Engineer: The target is a DUF7718 family protein from Halorussus: MPTFNYRYGVGSYRAKEYQIGVRAEPEVYDRESFAVVLFYTRSNGEYVEVAKIDDSEHEEGTVHFDRYYRADGANRKDFDVDVDSLFEAEDLVKDNWRRYARLYEENHEGQD

The starting minibinder is: NEEEEEEEKQLMPTLKFQFDHLYSKLKKQTSIKDKIKIFLEQYDRIQSILKSSKLSNDKIKKLVIKGFEKVFEISFQ

In silico complex, binder last:
């Protein structure tokens, strides 16, 4: 599991506890990059990313959304994400977490 | 204790950030009803963050009260 500046639970879906983790480097107020991750941990300790909004490099100024909940999610990054800030990215994931969890289960059911 | 003091010090930037987020959202609202809705939604998020920490319930209560007193004054002026 990566290191987050903070994380919190958002609820459970089909007996899995979903969390949002926020990473901002070097810190939330003086950040050069950030990520907002929706994830859960399997019973064996495996860390599973379901969705991620990542502003990995300010050089490009490009925010992207890794939609792991889609069937082809591991092979696709969306760069047309309309978020201006970490606030907006966190709100977007928080407001949609249950839908992302449902889609992940539908597309990846049977992983355990 | 020292572990709790260090946890609090590490969390303070996060808490300030979340309260600034709340202030930002509340400033955009003119309706008291909408302000209360946003307040409650952000309260739940801040509580979840604090409950995920190593802080004691007593410390959490103090931090929550302090932060929300300021927000309350702005929100219901």

Analyst: All structures and binding changes here are computed predictions, not measurements.

Engineer: Is predicted binding diminished by binder changes F17Y and I49L?

Analyst: Yes, diminished. In the baseline, F17 on helix 1 nestles against target V28, Y29, L86 and F87, while I49 on helix 2 meets target Y6 and Y8. The variant cannot be placed reliably, so blame is unclear.

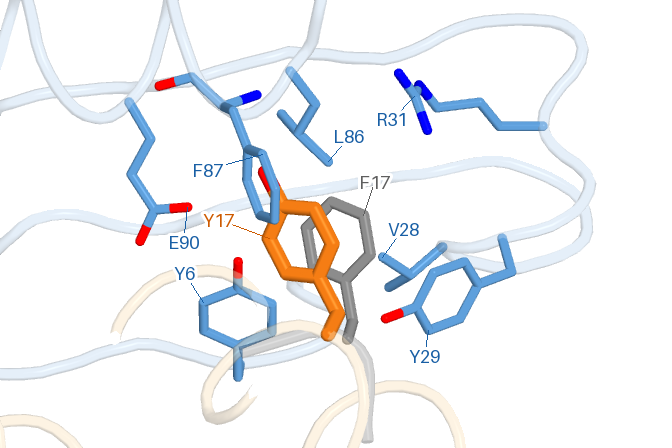
F17Y near target V28, Y29 and F87, with the old side chain gray, the new orange and target residues blue. Each close-up shows one of several predicted models, with close polar atoms joined by dashes; the text goes by what most predictions agree on, which may be fewer bonds.

Engineer: Is modelled binding preserved, improved or reduced following F17I and I49V?

Analyst: Reduced, again without a dependable pose. Losing the ring and shortening residue 49 may leave both hydrophobic patches underfilled.

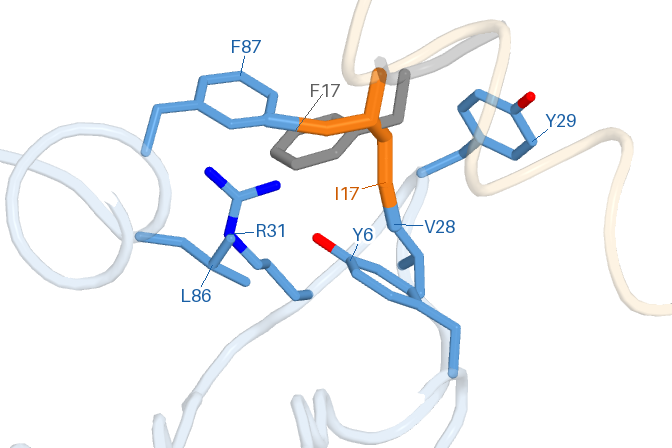
F17I near target V28, Y29 and F87.

Engineer: Do R45T and S48I, on helix 2, improve predicted binding?

Analyst: No, it is about the same. Both positions still touch target Y8. Threonine gives up arginine's salt bridges to target E90 and D91 but hydrogen-bonds to target K94, and extra helix 1 packing may compensate. The baseline stays.

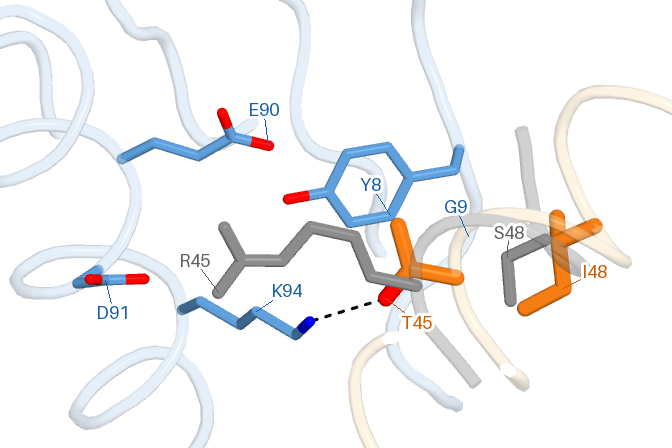
R45T and S48I with target Y8, E90, D91 and K94.

Engineer: Are T14I and E41D a predicted upgrade or downgrade?

Analyst: An upgrade, and both enter the baseline. Position 14 on helix 1 still rests on target Y6, whose ring plausibly prefers the greasier isoleucine. Position 41 on helix 2 has no stable contact before or after, though its contribution cannot be excluded.

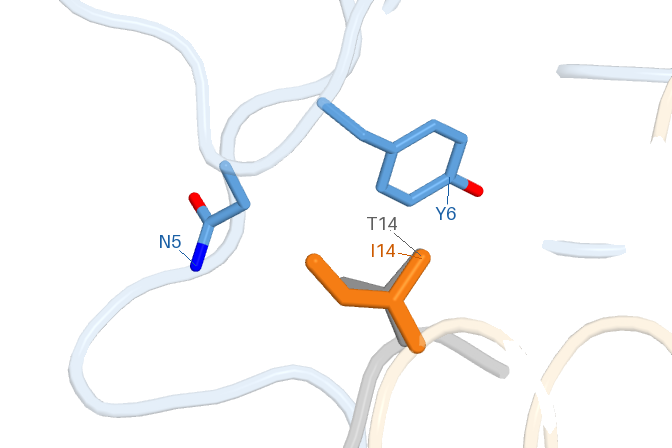
T14I beside target N5 and Y6.

Engineer: Would F17V with H21V, both on helix 1, be a stronger or weaker candidate?

Analyst: Weaker, the prediction suggests. V17 loses target L86 and the backbone hydrogen bond to target Y29. V21 keeps touching target F87 but cannot replace histidine's hydrogen bond to target D91. Either loss could matter.

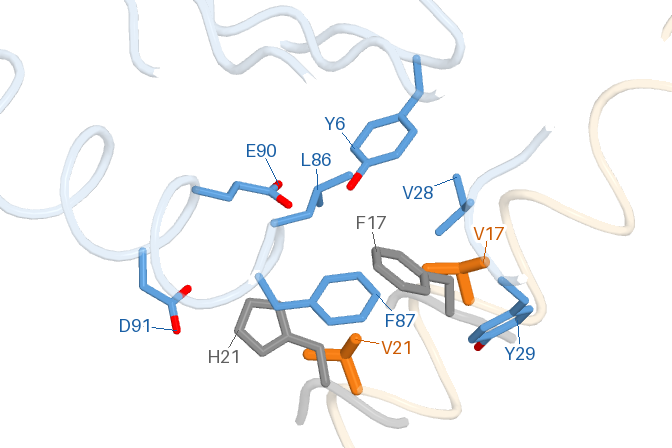
F17V and H21V with target Y29, L86, F87 and D91.

Engineer: Do Q18K and K61D diminish computed binding?

Analyst: No, they enhance it, and both are kept. On helix 1, lysine still lies against target Y6, trading glutamine's hydrogen bond there for a salt bridge to target E90. That charge pairing is a likely reason, although position 61 on helix 3, without lasting target contact, changes too.

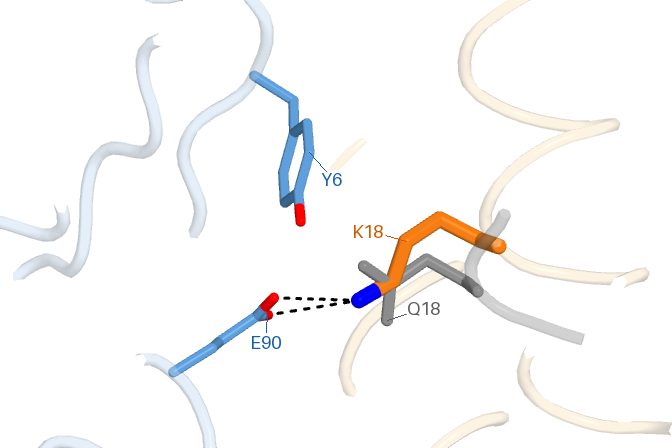
Q18K with target Y6 and E90.

Engineer: How does predicted binding fare with K25E and I49F?

Analyst: It is reduced. Reversing the charge at 25 on helix 1 removes a salt bridge to target D91. Bulkier F49 leaves target Y6 and touches target Y8 and K94 in an altered pose. Neither is kept.

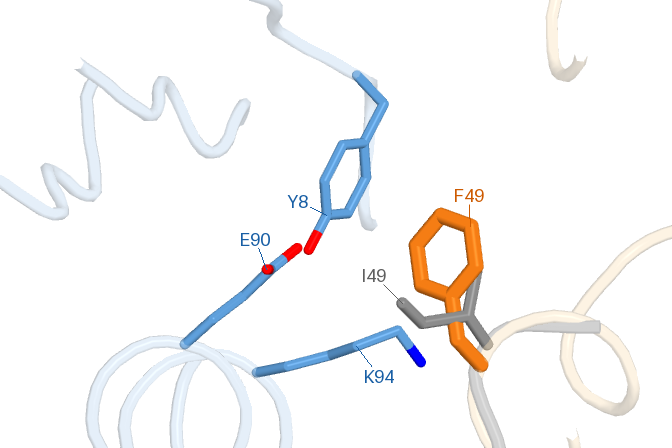
I49F near target Y8 and K94, with the old binder overlaid on the new pose.

Engineer: Are Q10R and I49M an improvement in modelled binding?

Analyst: Yes, and they join the baseline. On helix 1, arginine reaches the backbone of target N5, forming a hydrogen bond glutamine lacked. Flexible M49 keeps target Y6 but lets go of Y8, while binder S48 gains a hydrogen bond to the target's G9 backbone. The credit cannot be divided.

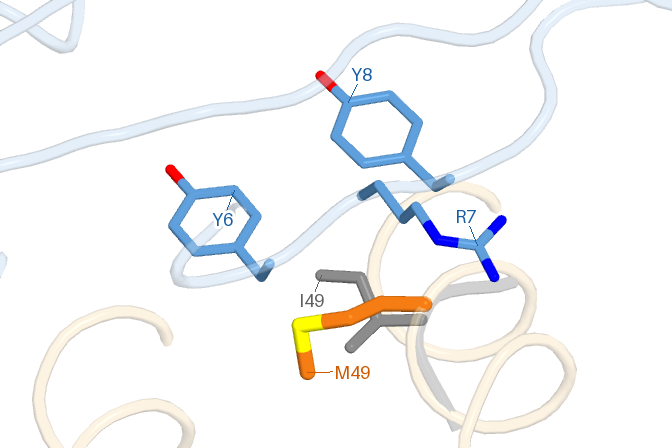
I49M beside target Y6, R7 and Y8.

Engineer: Is R10L with F17Y an expected upgrade or downgrade?

Analyst: A large downgrade. Leucine forfeits the bond to target N5. Y17 hydrogen-bonds to target R31 but loses target L86. Both rounds with tyrosine here fare worse, hinting that its hydroxyl suits this hydrophobic patch poorly, though it never appears alone.

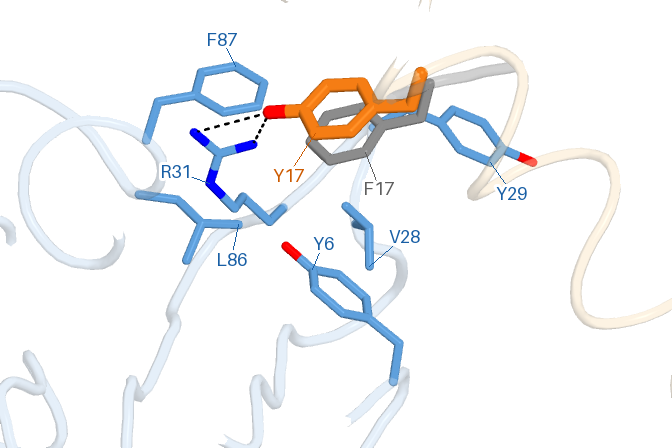
F17Y with target Y29, R31, L86 and F87.

Engineer: Would P13K and S52K make a stronger or weaker candidate?

Analyst: Stronger, by prediction, so both carry forward. K13 keeps proline's contact with target Y29 and may favor helix 1 formation. On helix 2, serine only grazes target R7 and Y8, whereas lysine lies against both. Its long chain may offset the positive charge it brings near R7.

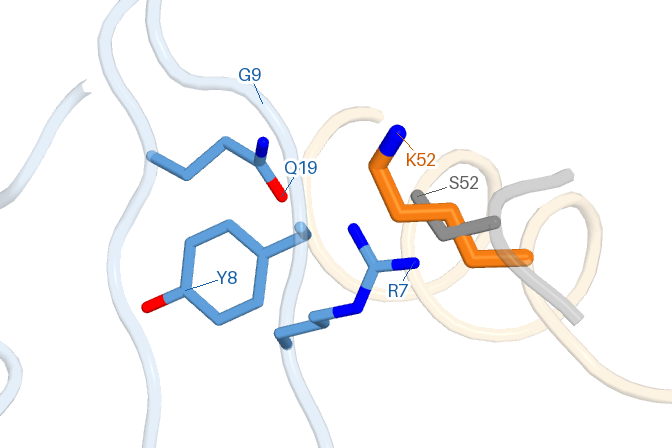
S52K beside target R7 and Y8.

Engineer: Is predicted binding diminished with I14F and R45I?

Analyst: Yes, greatly, and no trustworthy pose emerges. Phenylalanine may crowd the space where I14 meets target Y6 and V28. Isoleucine cannot reproduce R45's hydrogen bond to target Y8 or its salt bridges to target E90 and D91.

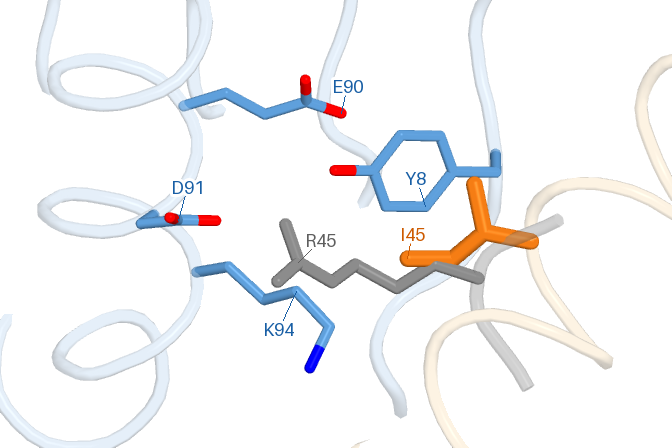
R45I with target Y8, E90, D91 and K94.

Engineer: Do F17L and R45M preserve, improve or reduce modelled binding?

Analyst: They roughly preserve it, and the baseline stands. L17 retains target Y29 and F87 and adds V28. M45 still lies against target Y8 and K94, losing arginine's polar bonds but also its like-charge proximity to K94. Those salt bridges appear dispensable in this combination.

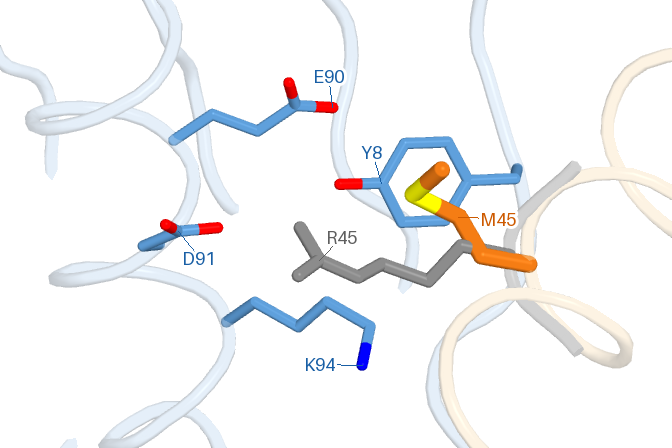
R45M with target Y8, E90, D91 and K94.

Engineer: Do K18V and M49K improve computed binding?

Analyst: No, they are a large regression, with no reliable placement. Valine cannot make K18's bonds to target Y6 and E90, and K49 puts a charge where methionine sits against target Y6 and Y8. Both are plausible costs.

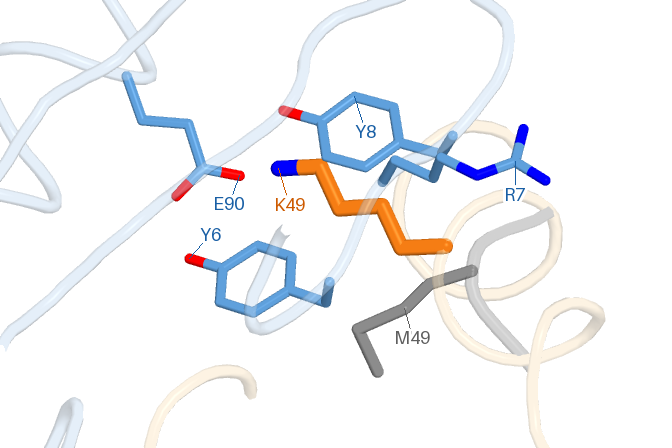
M49K near target Y6 and Y8, with the variant overlaid on the earlier pose.

Engineer: Is R45M with K52I a predicted upgrade or downgrade?

Analyst: A steep downgrade. M45 makes the same contacts as before, and I52 still touches target R7 and Y8, so the contacts do not explain the drop. Since R45M is tolerated alongside F17L, suspicion falls on K52I, unless L17 masks a cost.

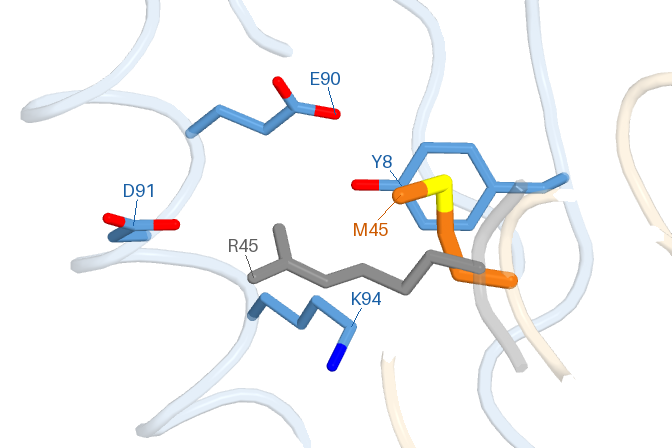
R45M beside target Y8, E90, D91 and K94.

Engineer: Would K13L with R45K be a stronger or weaker candidate?

Analyst: Much weaker, it is predicted, and the pose is uncertain. Leucine replaces the lysine against target Y29, while position 45 stays positive near target E90 and D91. Keeping that charge does not rescue the pair, but the cause is unresolved.

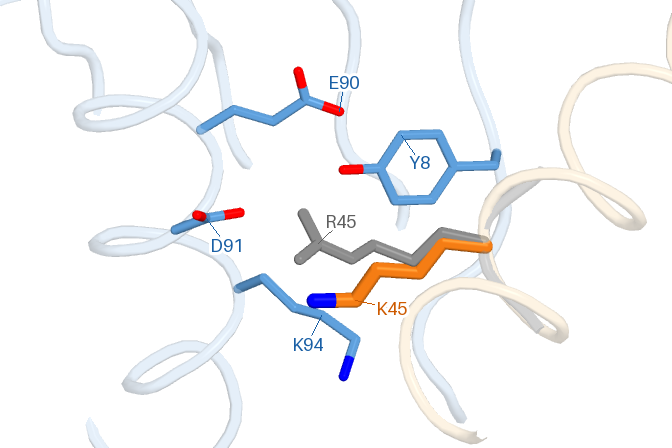
R45K near target Y8, E90 and D91, with the variant overlaid on the earlier pose.

Engineer: Do H21I and K52S diminish expected binding?

Analyst: Yes, sharply. I21 retains target F87 but loses E88 and the hydrogen bond to D91. S52 merely brushes target R7 and no longer reaches Y8. This fits the earlier declines when binder H21 or K52 is replaced, always alongside another change.

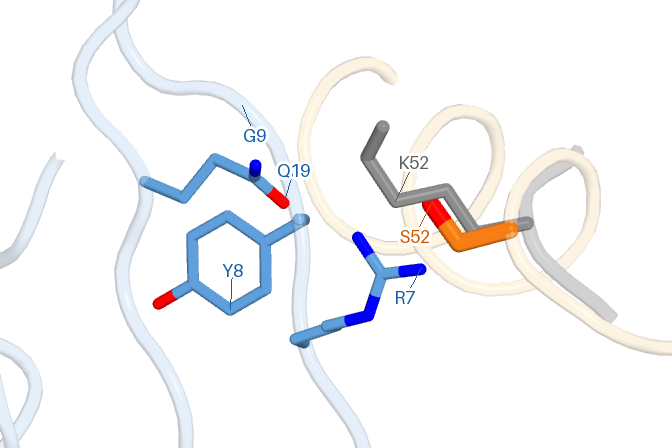
K52S beside target R7 and Y8.

Engineer: Is predicted binding preserved, improved or reduced following F17K and K18I?

Analyst: Greatly reduced, with no credible pose. The changes put a charge where F17 meets target Y29 and F87, and remove the one pairing with target E90, which probably mismatches both sites.

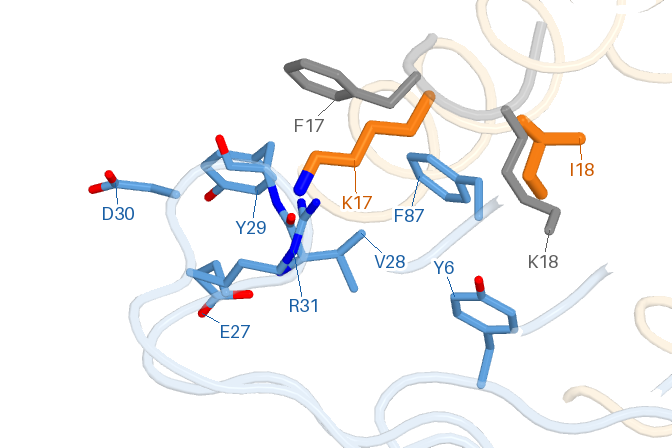
F17K and K18I near target Y6, Y29 and F87, with the variant overlaid on the earlier pose.

Engineer: Which design comes out best?

Analyst: The baseline carrying Q10R, P13K, T14I, Q18K, E41D, I49M, S52K and K61D. Its interface is confidently modelled, and its predicted binding is far better than the start's.

Its sequence is: NEEEEEEEKRLMKILKFKFDHLYSKLKKQTSIKDKIKIFLDQYDRIQSMLKKSKLSNDKIDKLVIKGFEKVFEISFQ

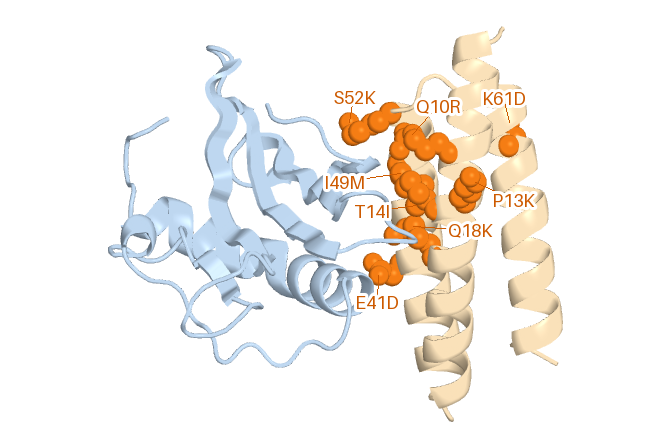
The final complex, with the target pale blue, the binder pale orange and side chains differing from the start as orange spheres.

Engineer: What does this target want from a binder?

Analyst: The predictions favor two helices that cover its exposed aromatic rings and complement its acidic helix. Binder I14 and M49 provide hydrophobic cover for target Y6, with M49 also reaching Y8. Position 17 suits phenylalanine, or possibly leucine, against target Y29 and F87. Binder K18 pairs with target E90, while H21 and K25 engage target D91.

Around the edges, long side chains are favored: binder R10 reaches the target's N5 backbone, K13 lies on target Y29, and K52 on target R7 and Y8. Binder R45 links target Y8, E90 and D91, but threonine or methionine can substitute in some combinations.

The predictions discourage tyrosine, lysine or beta-branched residues at 17, aromatics at 14 or 49, a charge at 49, an acid at 25, and replacing R10, K18, H21 or K52. Every round pairs two changes, so each preference remains an inference.